Student: The target is an HTH marR-type domain-containing protein from Pseudonocardiaceae: MSHPDPAETLRLLSMAKREASHRMEEALRAVGADIDRWRVLSLLVARGGCPMNVVAEHALLLAPKCSKLVDRMVAANLVLRRPDDLDRRRVLIFASARGREALTRWDAAVDEVGAQLAELLGEDAAVLDAVLRRLASGARSDPAASRTAG

The starting nanobody, numbered sequentially, is: QVQLVESGGGSVQAGGSLRLSCAASGTEVYIKNMGWFRQAPGKEREGVAALFTAGGRTYYADSVKGRFTVSLDNAKNTVYLQMNSLKPEDTALYYCAASFSYFLGAGSPEPYAYWGQGTQVTVSA

Modelled complex:
């Protein structure tokens, strides 16, 4: 009978993240995308206009890297910059129409990876999602992330 | 901004069939996951079926596999739940749910951000 070892658990988590990221990158590369751009578009399509700091936090990127990424995405007509109507000193990033169309294709590729992982995990997929969400939420302690449809 | 409206509930005898519909509306709606949940009196809400809109992958709870089928009409932005061989234990308030986020565990309610008000399904013995 084995005992849980926190260091081994953290190592396994890192290995699982590496494997999932590798599969995601391969699938997204096949459709001309990558994880970073996919995360940016996913946020913007879901929430509408976001300031750069919100985009960087969601994409898990440092601000300079996120700014360069957004510049490239603007040049590719995937996102747009516009002044914030509520605070003209602030700039919001929006998905373009072309960006929304691209995300649909990219999500199909992501879902194929999801299908592979779901097949591997079986009924444990829901458990994994719940555990990871609990870990991510506990680290952030953000009750505002819990919203009702409305 | 997303509004979900369920319909198609009603009363039926055991062994019968019903088809539930969930129409999604809202400005520039792109929904990654749509699911069906149910809640019987005195019980926790449970996942019944779900569909991942981009790839078409489906999820079914064990209690409904082979009897229920989820499907999508992209043109109408509408998800259906075809319920066959209904049993009295299927009696519940059925909810449509949607998420703009991708996740693996479609049967858990926490990732779903948008919920309909529910439609009642009653299956008599």
């Amino acid at each position: 009978m084995s005992h849980p070892d926190p260091a081994e658990t953290l190592r396994l988590l890192s290995m699982a993240k590496r494997e999932a990221s590798h599969r995601m990158e391969e699938a997204l590369r096949a459709v001309g995308a990558d994880i970073d751009r996919w995360r940016v578009l996913s946020l913007l399509v879901a929430r509408g206009g976001c300031p750069m700091n919100v985009v960087a936090e969601h994409a898990l990127l440092l601000a300079p890297k996120c700014s360069k990424l957004v510049d490239r995405m603007v040049a590719a007509n995937l996102v747009l910059r516009r002044p914030d109507d509520l605070d003209r000193r602030r700039v919001l990033i929006f998905a373009s129409a072309r960006g929304r169309e691209a995300l649909t294709r990219w999500d199909a590729a992501v879902d194929e990876v999801g299908a592979q992982l779901a097949e591997l995990l079986g009924e444990d997929a829901a458990v994994l999602d719940a555990v990871l969400r609990r870990l991510a939420s506990g680290a952030r302690s953000d009750p505002a992330a819990s919203r009702t449809a409305g | 901004q997303v509004q979900l409206v369920e319909s198609g509930g009603g009363s039926v005898q055991a062994g019968g069939s019903l088809r539930l519909s969930c129409a999604a509306s809202g400005t520039e709606v792109y929904i990654k996951n749509m699911g069906w949940f149910r809640q019987a009196p005195g019980k926790e809400r449970e996942g019944v079926a779900a569909l991942f809109t981009a790839g078409g992958r489906t999820y079914y709870a064990d209690s409904v596999k082979g009897r229920f089928t989820v499907s999508l009409d992209n043109a109408k932005n509408t998800v259906y739940l075809q319920m066959n061989s209904l049993k009295p234990e299927d009696t519940a308030l059925y909810y449509c749910a949607a998420s703009f986020s991708y996740f693996l565990g479609a049967g858990s309610p926490e990732p779903y951000a948008y919920w309909g008000q529910g439609t009642q399904v009653t299956v008599s013995a």

Tutor: Every structure and binding effect here is computed rather than measured.

Student: The first step changes the binder's glutamate 28 to threonine, tyrosine 30 to serine and glycine 55 to serine. Glu28 salt-bridges target Arg100, Tyr30 touches target Val45, Leu103 and Asp107, and Gly55 grazes target Asp111. Which way does predicted binding move?

Tutor: Downward. Ser55 hydrogen-bonds to Asp111, but positions 28 and 30 lose their contacts and the pose shifts. Those shorter side chains probably cannot reach.

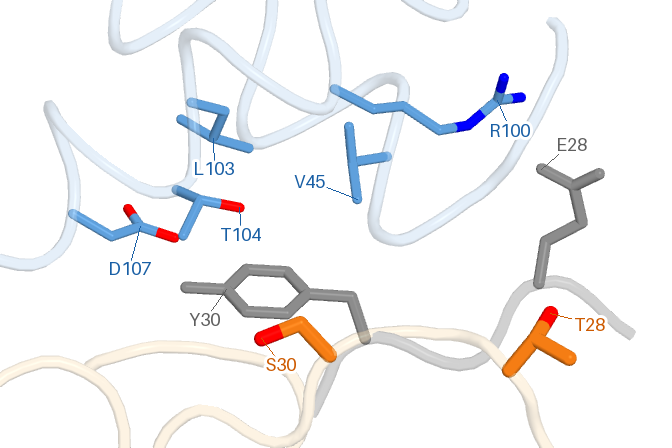
Tyrosine 30 to serine and glutamate 28 to threonine near target Val45, Arg100 and Asp107, with old side chains gray, new ones orange and target residues blue. Dashes in these pictures mark polar contacts in a single prediction; only those that persist from model to model count as bonds in the text.

Student: Does binding survive leucine 104 to glutamate with alanine 113 to phenylalanine? Leu104 rests against target Gly114 and Leu117, its backbone bonded to target Asp129; Ala113 has no lasting contact.

Tutor: No, it is predicted to weaken sharply, with no reliable pose. A charge may suit that greasy patch poorly, though either substitution could be responsible.

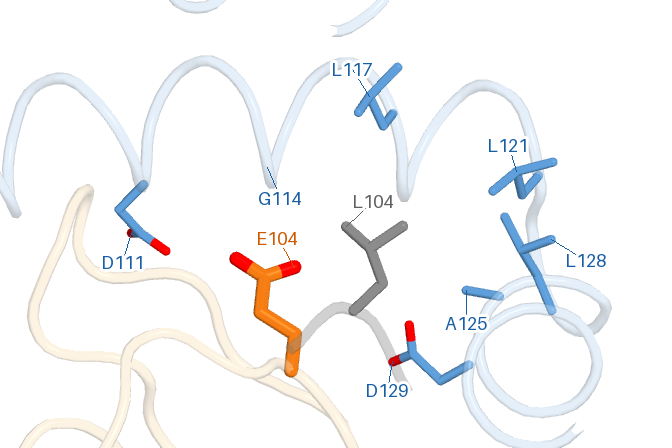
Leucine 104 to glutamate, overlaid on the earlier pose near target Leu117 and Asp129.

Student: Would you keep leucine 104 to phenylalanine alone, at that same patch?

Tutor: Drop it; predicted binding suffers badly and the placement becomes uncertain. Being hydrophobic is apparently insufficient, and the ring may not fit.

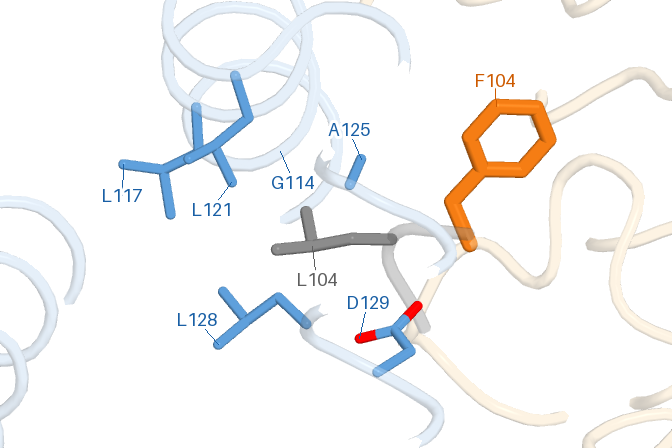
Leucine 104 to phenylalanine, overlaid on the earlier pose near target Gly114 and Leu117.

Student: Suppose the template, our best design so far, acquires only glycine 55 to serine, where glycine grazes target Asp111. Where would binding go?

Tutor: Upward, by prediction, so Ser55 joins the template. It touches and hydrogen-bonds to Asp111, which plausibly explains the gain. Binder Tyr102 also meets target Trp38, while binder Glu28 loses its salt bridge.

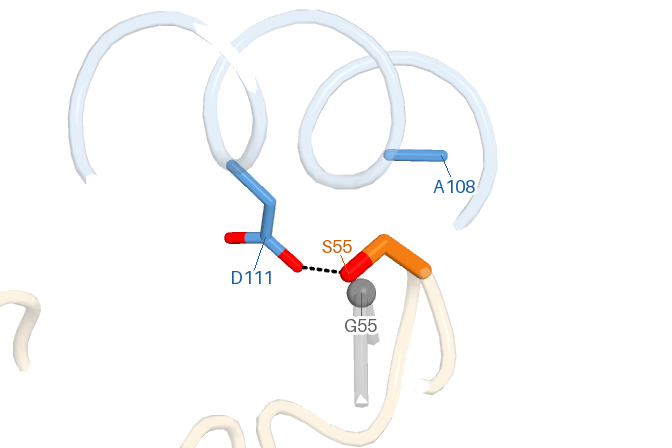
Glycine 55 to serine beside target Ala108 and Asp111.

Student: Next come tyrosine 30 to alanine, serine 101 to tryptophan and leucine 104 to isoleucine. Tyr30 hydrogen-bonds to target Asp107, Ser101 has no steady partner, and Leu104 touches target Gly114, Leu117 and Ala125. Stronger or weaker?

Tutor: Weaker, in the model. Trp101 reaches target Leu43, Ala46 and His58, but Ala30 holds nothing and Ile104 loses Leu117. I suspect the missing tyrosine, though this step cannot isolate it.

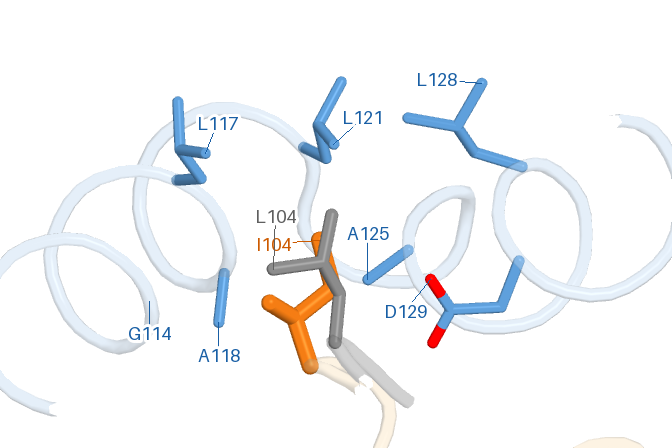
Leucine 104 to isoleucine near target Gly114, Leu117 and Ala125.

Student: What about tyrosine 30 to leucine, alanine 54 to phenylalanine and tyrosine 102 to lysine? All three original residues touch target Asp107; Ala54 also meets Ala108, and Tyr102 meets Trp38, Val110 and Asp111.

Tutor: Predicted binding falls steeply, and no dependable pose emerges. Removing two aromatic rings while enlarging a snug alanine may disrupt the packing around Asp107.

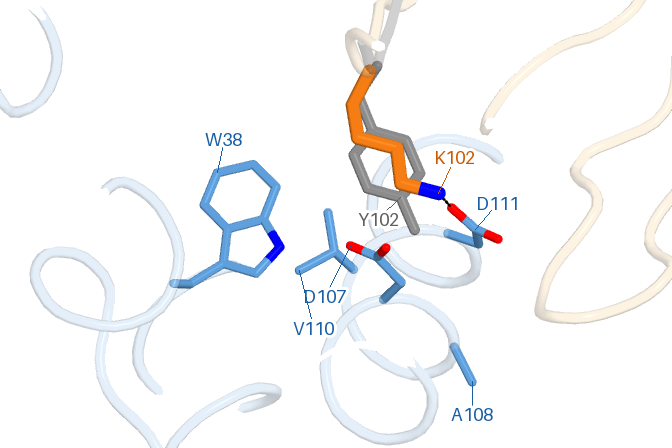
Tyrosine 102 to lysine near target Trp38, Asp107 and Asp111.

Student: Does binding survive phenylalanine 52 to tyrosine with serine 101 to tryptophan? Phe52 lies against target Asp111, and Ser101 is still unengaged.

Tutor: Yes, and it is predicted to improve, so both carry forward. Tyr52 stays against Asp111, while Trp101 covers target Ser42, Leu43, Ala46 and His58. That added surface may outweigh binder Tyr102 losing Trp38 and Asp107, but the pair shares the credit.

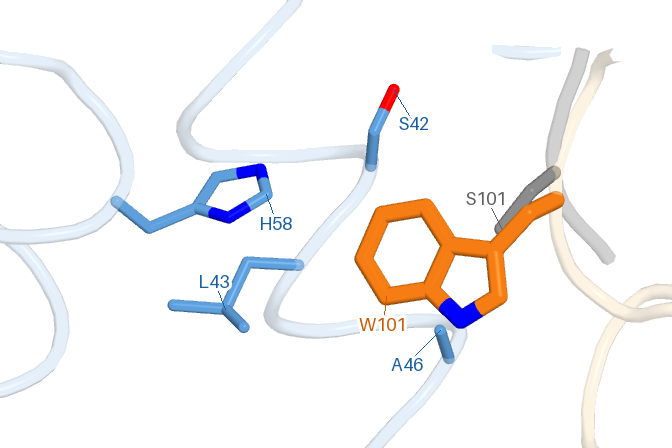
Serine 101 to tryptophan beside target Ser42, Leu43, Ala46 and His58.

Student: Keep or drop serine 55 to glycine, phenylalanine 100 to tyrosine and phenylalanine 103 to leucine? Ser55 bonds to target Asp111, Phe100 touches target Ala46, and Phe103 brushes target Asp129.

Tutor: Drop them; modelled binding suffers. Tyr100 retains Ala46 and the new Leu103 stays peripheral, but Gly55 gives up the hydrogen bond, a likely cost given serine's earlier benefit. Binder Leu104 also leaves target Gly114.

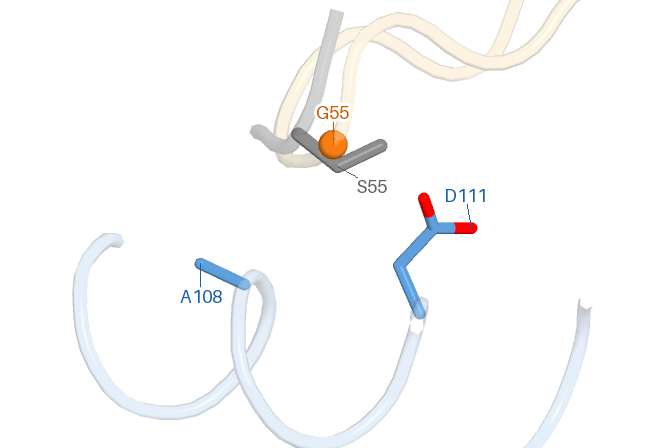
Serine 55 to glycine beside target Ala108 and Asp111.

Student: Suppose the template takes phenylalanine 100 to valine, tryptophan 101 to threonine and phenylalanine 103 to proline. The first two cover the area around target Ala46; the third skims target Asp129. Which direction?

Tutor: Far downward, the prediction says. None of the replacements holds a contact, and binder Gly105 loses its backbone bond to Asp129. Smaller side chains probably leave the surface uncovered, and proline may distort CDR3.

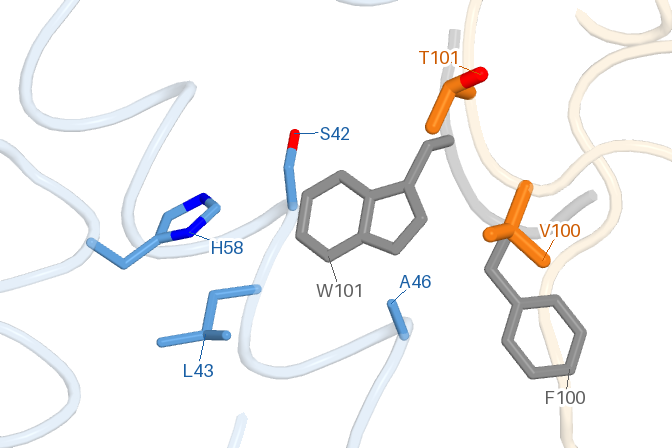
Tryptophan 101 to threonine and phenylalanine 100 to valine near target Leu43, Ala46 and His58.

Student: Stronger or weaker with leucine 104 to arginine, where leucine touches target Gly114 and Leu117 and its backbone bonds to Asp129?

Tutor: Much weaker in the model, with no trustworthy placement. Despite the nearby aspartate, a long charged side chain seems unsuited to this nonpolar spot.

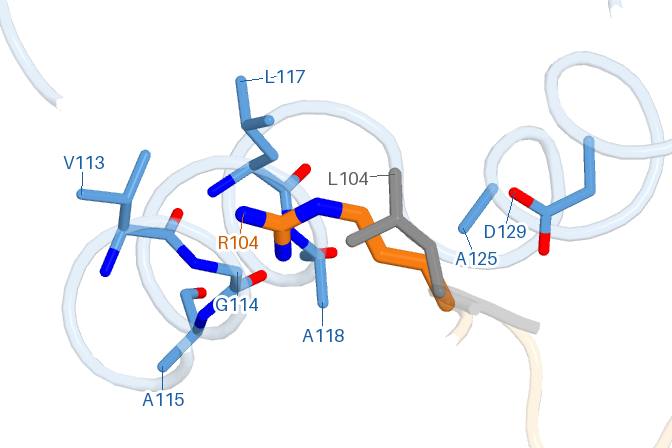
Leucine 104 to arginine, overlaid on the earlier pose near target Leu117 and Asp129.

Student: And which way does leucine 104 to glycine, at the same site, move binding?

Tutor: Steeply downward, by prediction, again without a settled pose. Glycine could still offer the backbone bond, so the side chain's packing or its restraint on the loop probably matters.

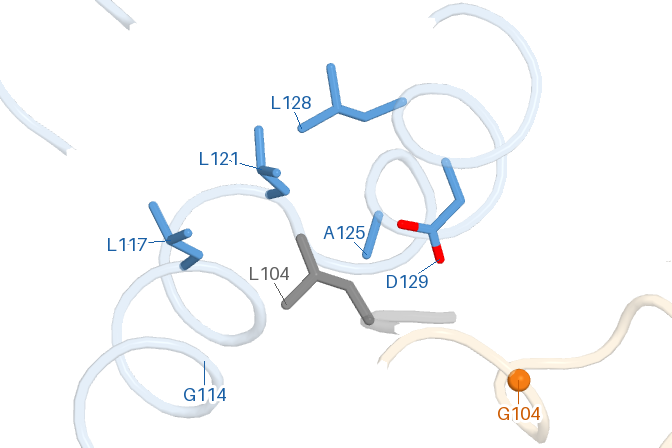
Leucine 104 to glycine, overlaid on the earlier pose near target Gly114 and Leu117.

Student: Does binding survive tyrosine 52 to tryptophan, serine 55 to glycine and glycine 105 to leucine? Tyr52 and Ser55 contact target Asp111, and the Gly105 backbone bonds to target Asp129.

Tutor: No, it is expected to weaken greatly, and the pose is unresolved. The serine hydroxyl is gone and either larger residue might crowd the interface, but the causes cannot be separated.

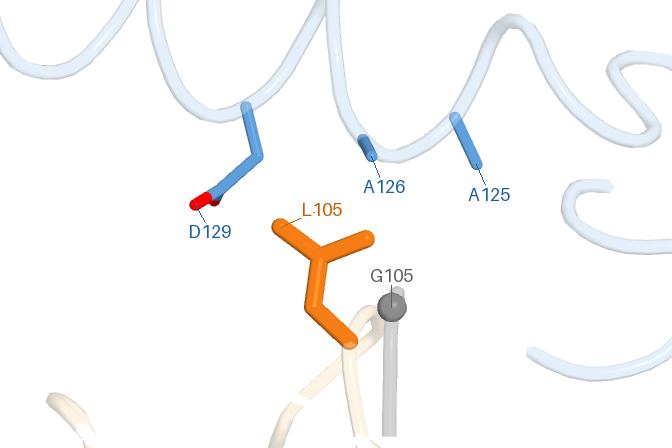
Glycine 105 to leucine near target Ala125, Ala126 and Asp129.

Student: Keep or drop tyrosine 30 to leucine alone? The tyrosine lies against target Val45, Leu103 and Asp107, hydrogen-bonding to the last.

Tutor: Drop it; computed binding suffers greatly. Leu30 only grazes target Val45, Thr104 and Asp107. This suggests the site needs tyrosine's ring, hydroxyl or both, consistent with the serine and alanine variants.

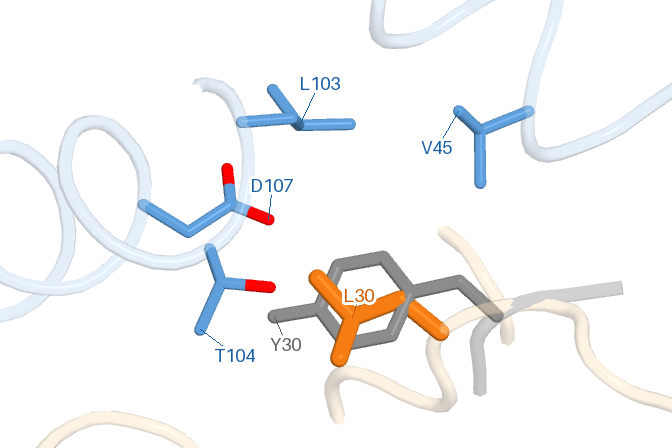
Tyrosine 30 to leucine near target Val45, Leu103, Thr104 and Asp107.

Student: Suppose the template acquires valine 29 to aspartate, leucine 104 to isoleucine and glutamate 110 to serine. Val29 brushes target Val45 and Ala46, Leu104 touches target Gly114 and Leu117, and Glu110 skims target Arg133. Where would binding go?

Tutor: Upward, in the model, and all three carry forward. Asp29 touches Val45 and salt-bridges target Arg100, Ser110 hydrogen-bonds to Arg133, and Ile104 trades Leu117 for Ala125 while keeping its backbone bond. The new polar contacts may outweigh binder Asp62 approaching the like-charged target Glu123, though no substitution is isolated.

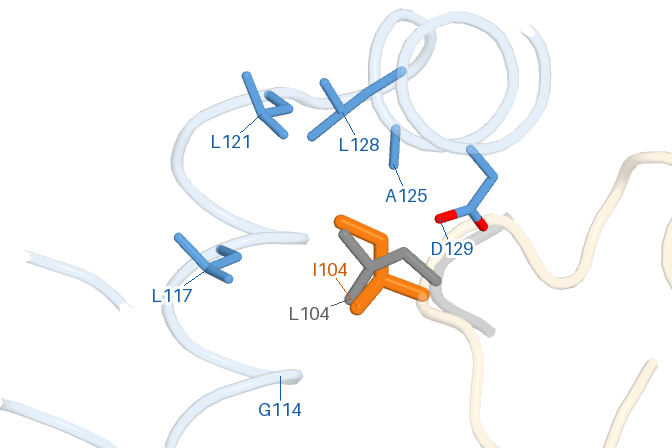
Leucine 104 to isoleucine near target Gly114, Ala125 and Asp129.

Student: Stronger or weaker with serine 108 to valine, where serine sits against target Ala126?

Tutor: Much weaker, by prediction. Val108 still touches Ala126, while binder Ile104 loses target Ala125. The branched side chain may nudge the loop, but the contacts hardly explain so large a drop.

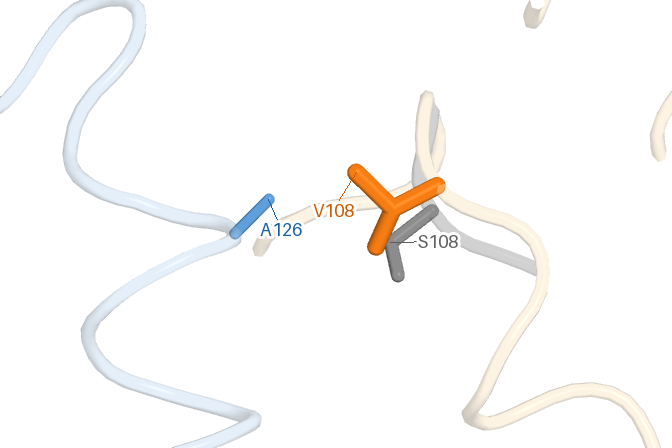
Serine 108 to valine beside target Ala126.

Student: Which design comes out best overall?

Tutor: The template with Asp29, Tyr52, Ser55, Trp101, Ile104 and Ser110. It has a confidently modelled interface and is predicted to bind far better than the start: QVQLVESGGGSVQAGGSLRLSCAASGTEDYIKNMGWFRQAPGKEREGVAALYTASGRTYYADSVKGRFTVSLDNAKNTVYLQMNSLKPEDTALYYCAASFWYFIGAGSPSPYAYWGQGTQVTVSA

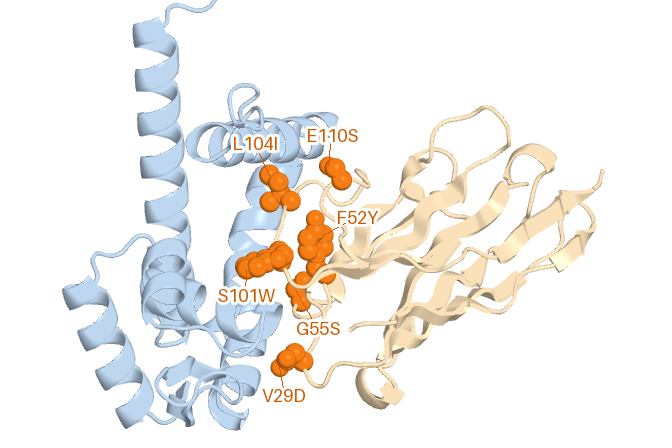
The final complex, with the target pale blue, the binder pale orange and side chains differing from the start as orange spheres.

Student: So what does this target want from a binder?

Tutor: The predictions favor hydrogen-bonding and positive partners for its helical aspartates: binder Tyr30 and Lys32 at Asp107, and Ser55, Arg57 and Tyr102 at Asp111. They favor aromatics at binder positions 100 and 101 over target Ala46, and leucine or isoleucine at 104, with the backbone of 104 and 105 bonded to target Asp129. Binder Asp29 and Ser110 appear to suit target Arg100 and Arg133, though they only appear together.

They disfavor shrinking Tyr30, reverting Ser55 to glycine, stripping the CDR3 aromatics, placing valine at 108, and giving position 104 a charge, a ring or no side chain.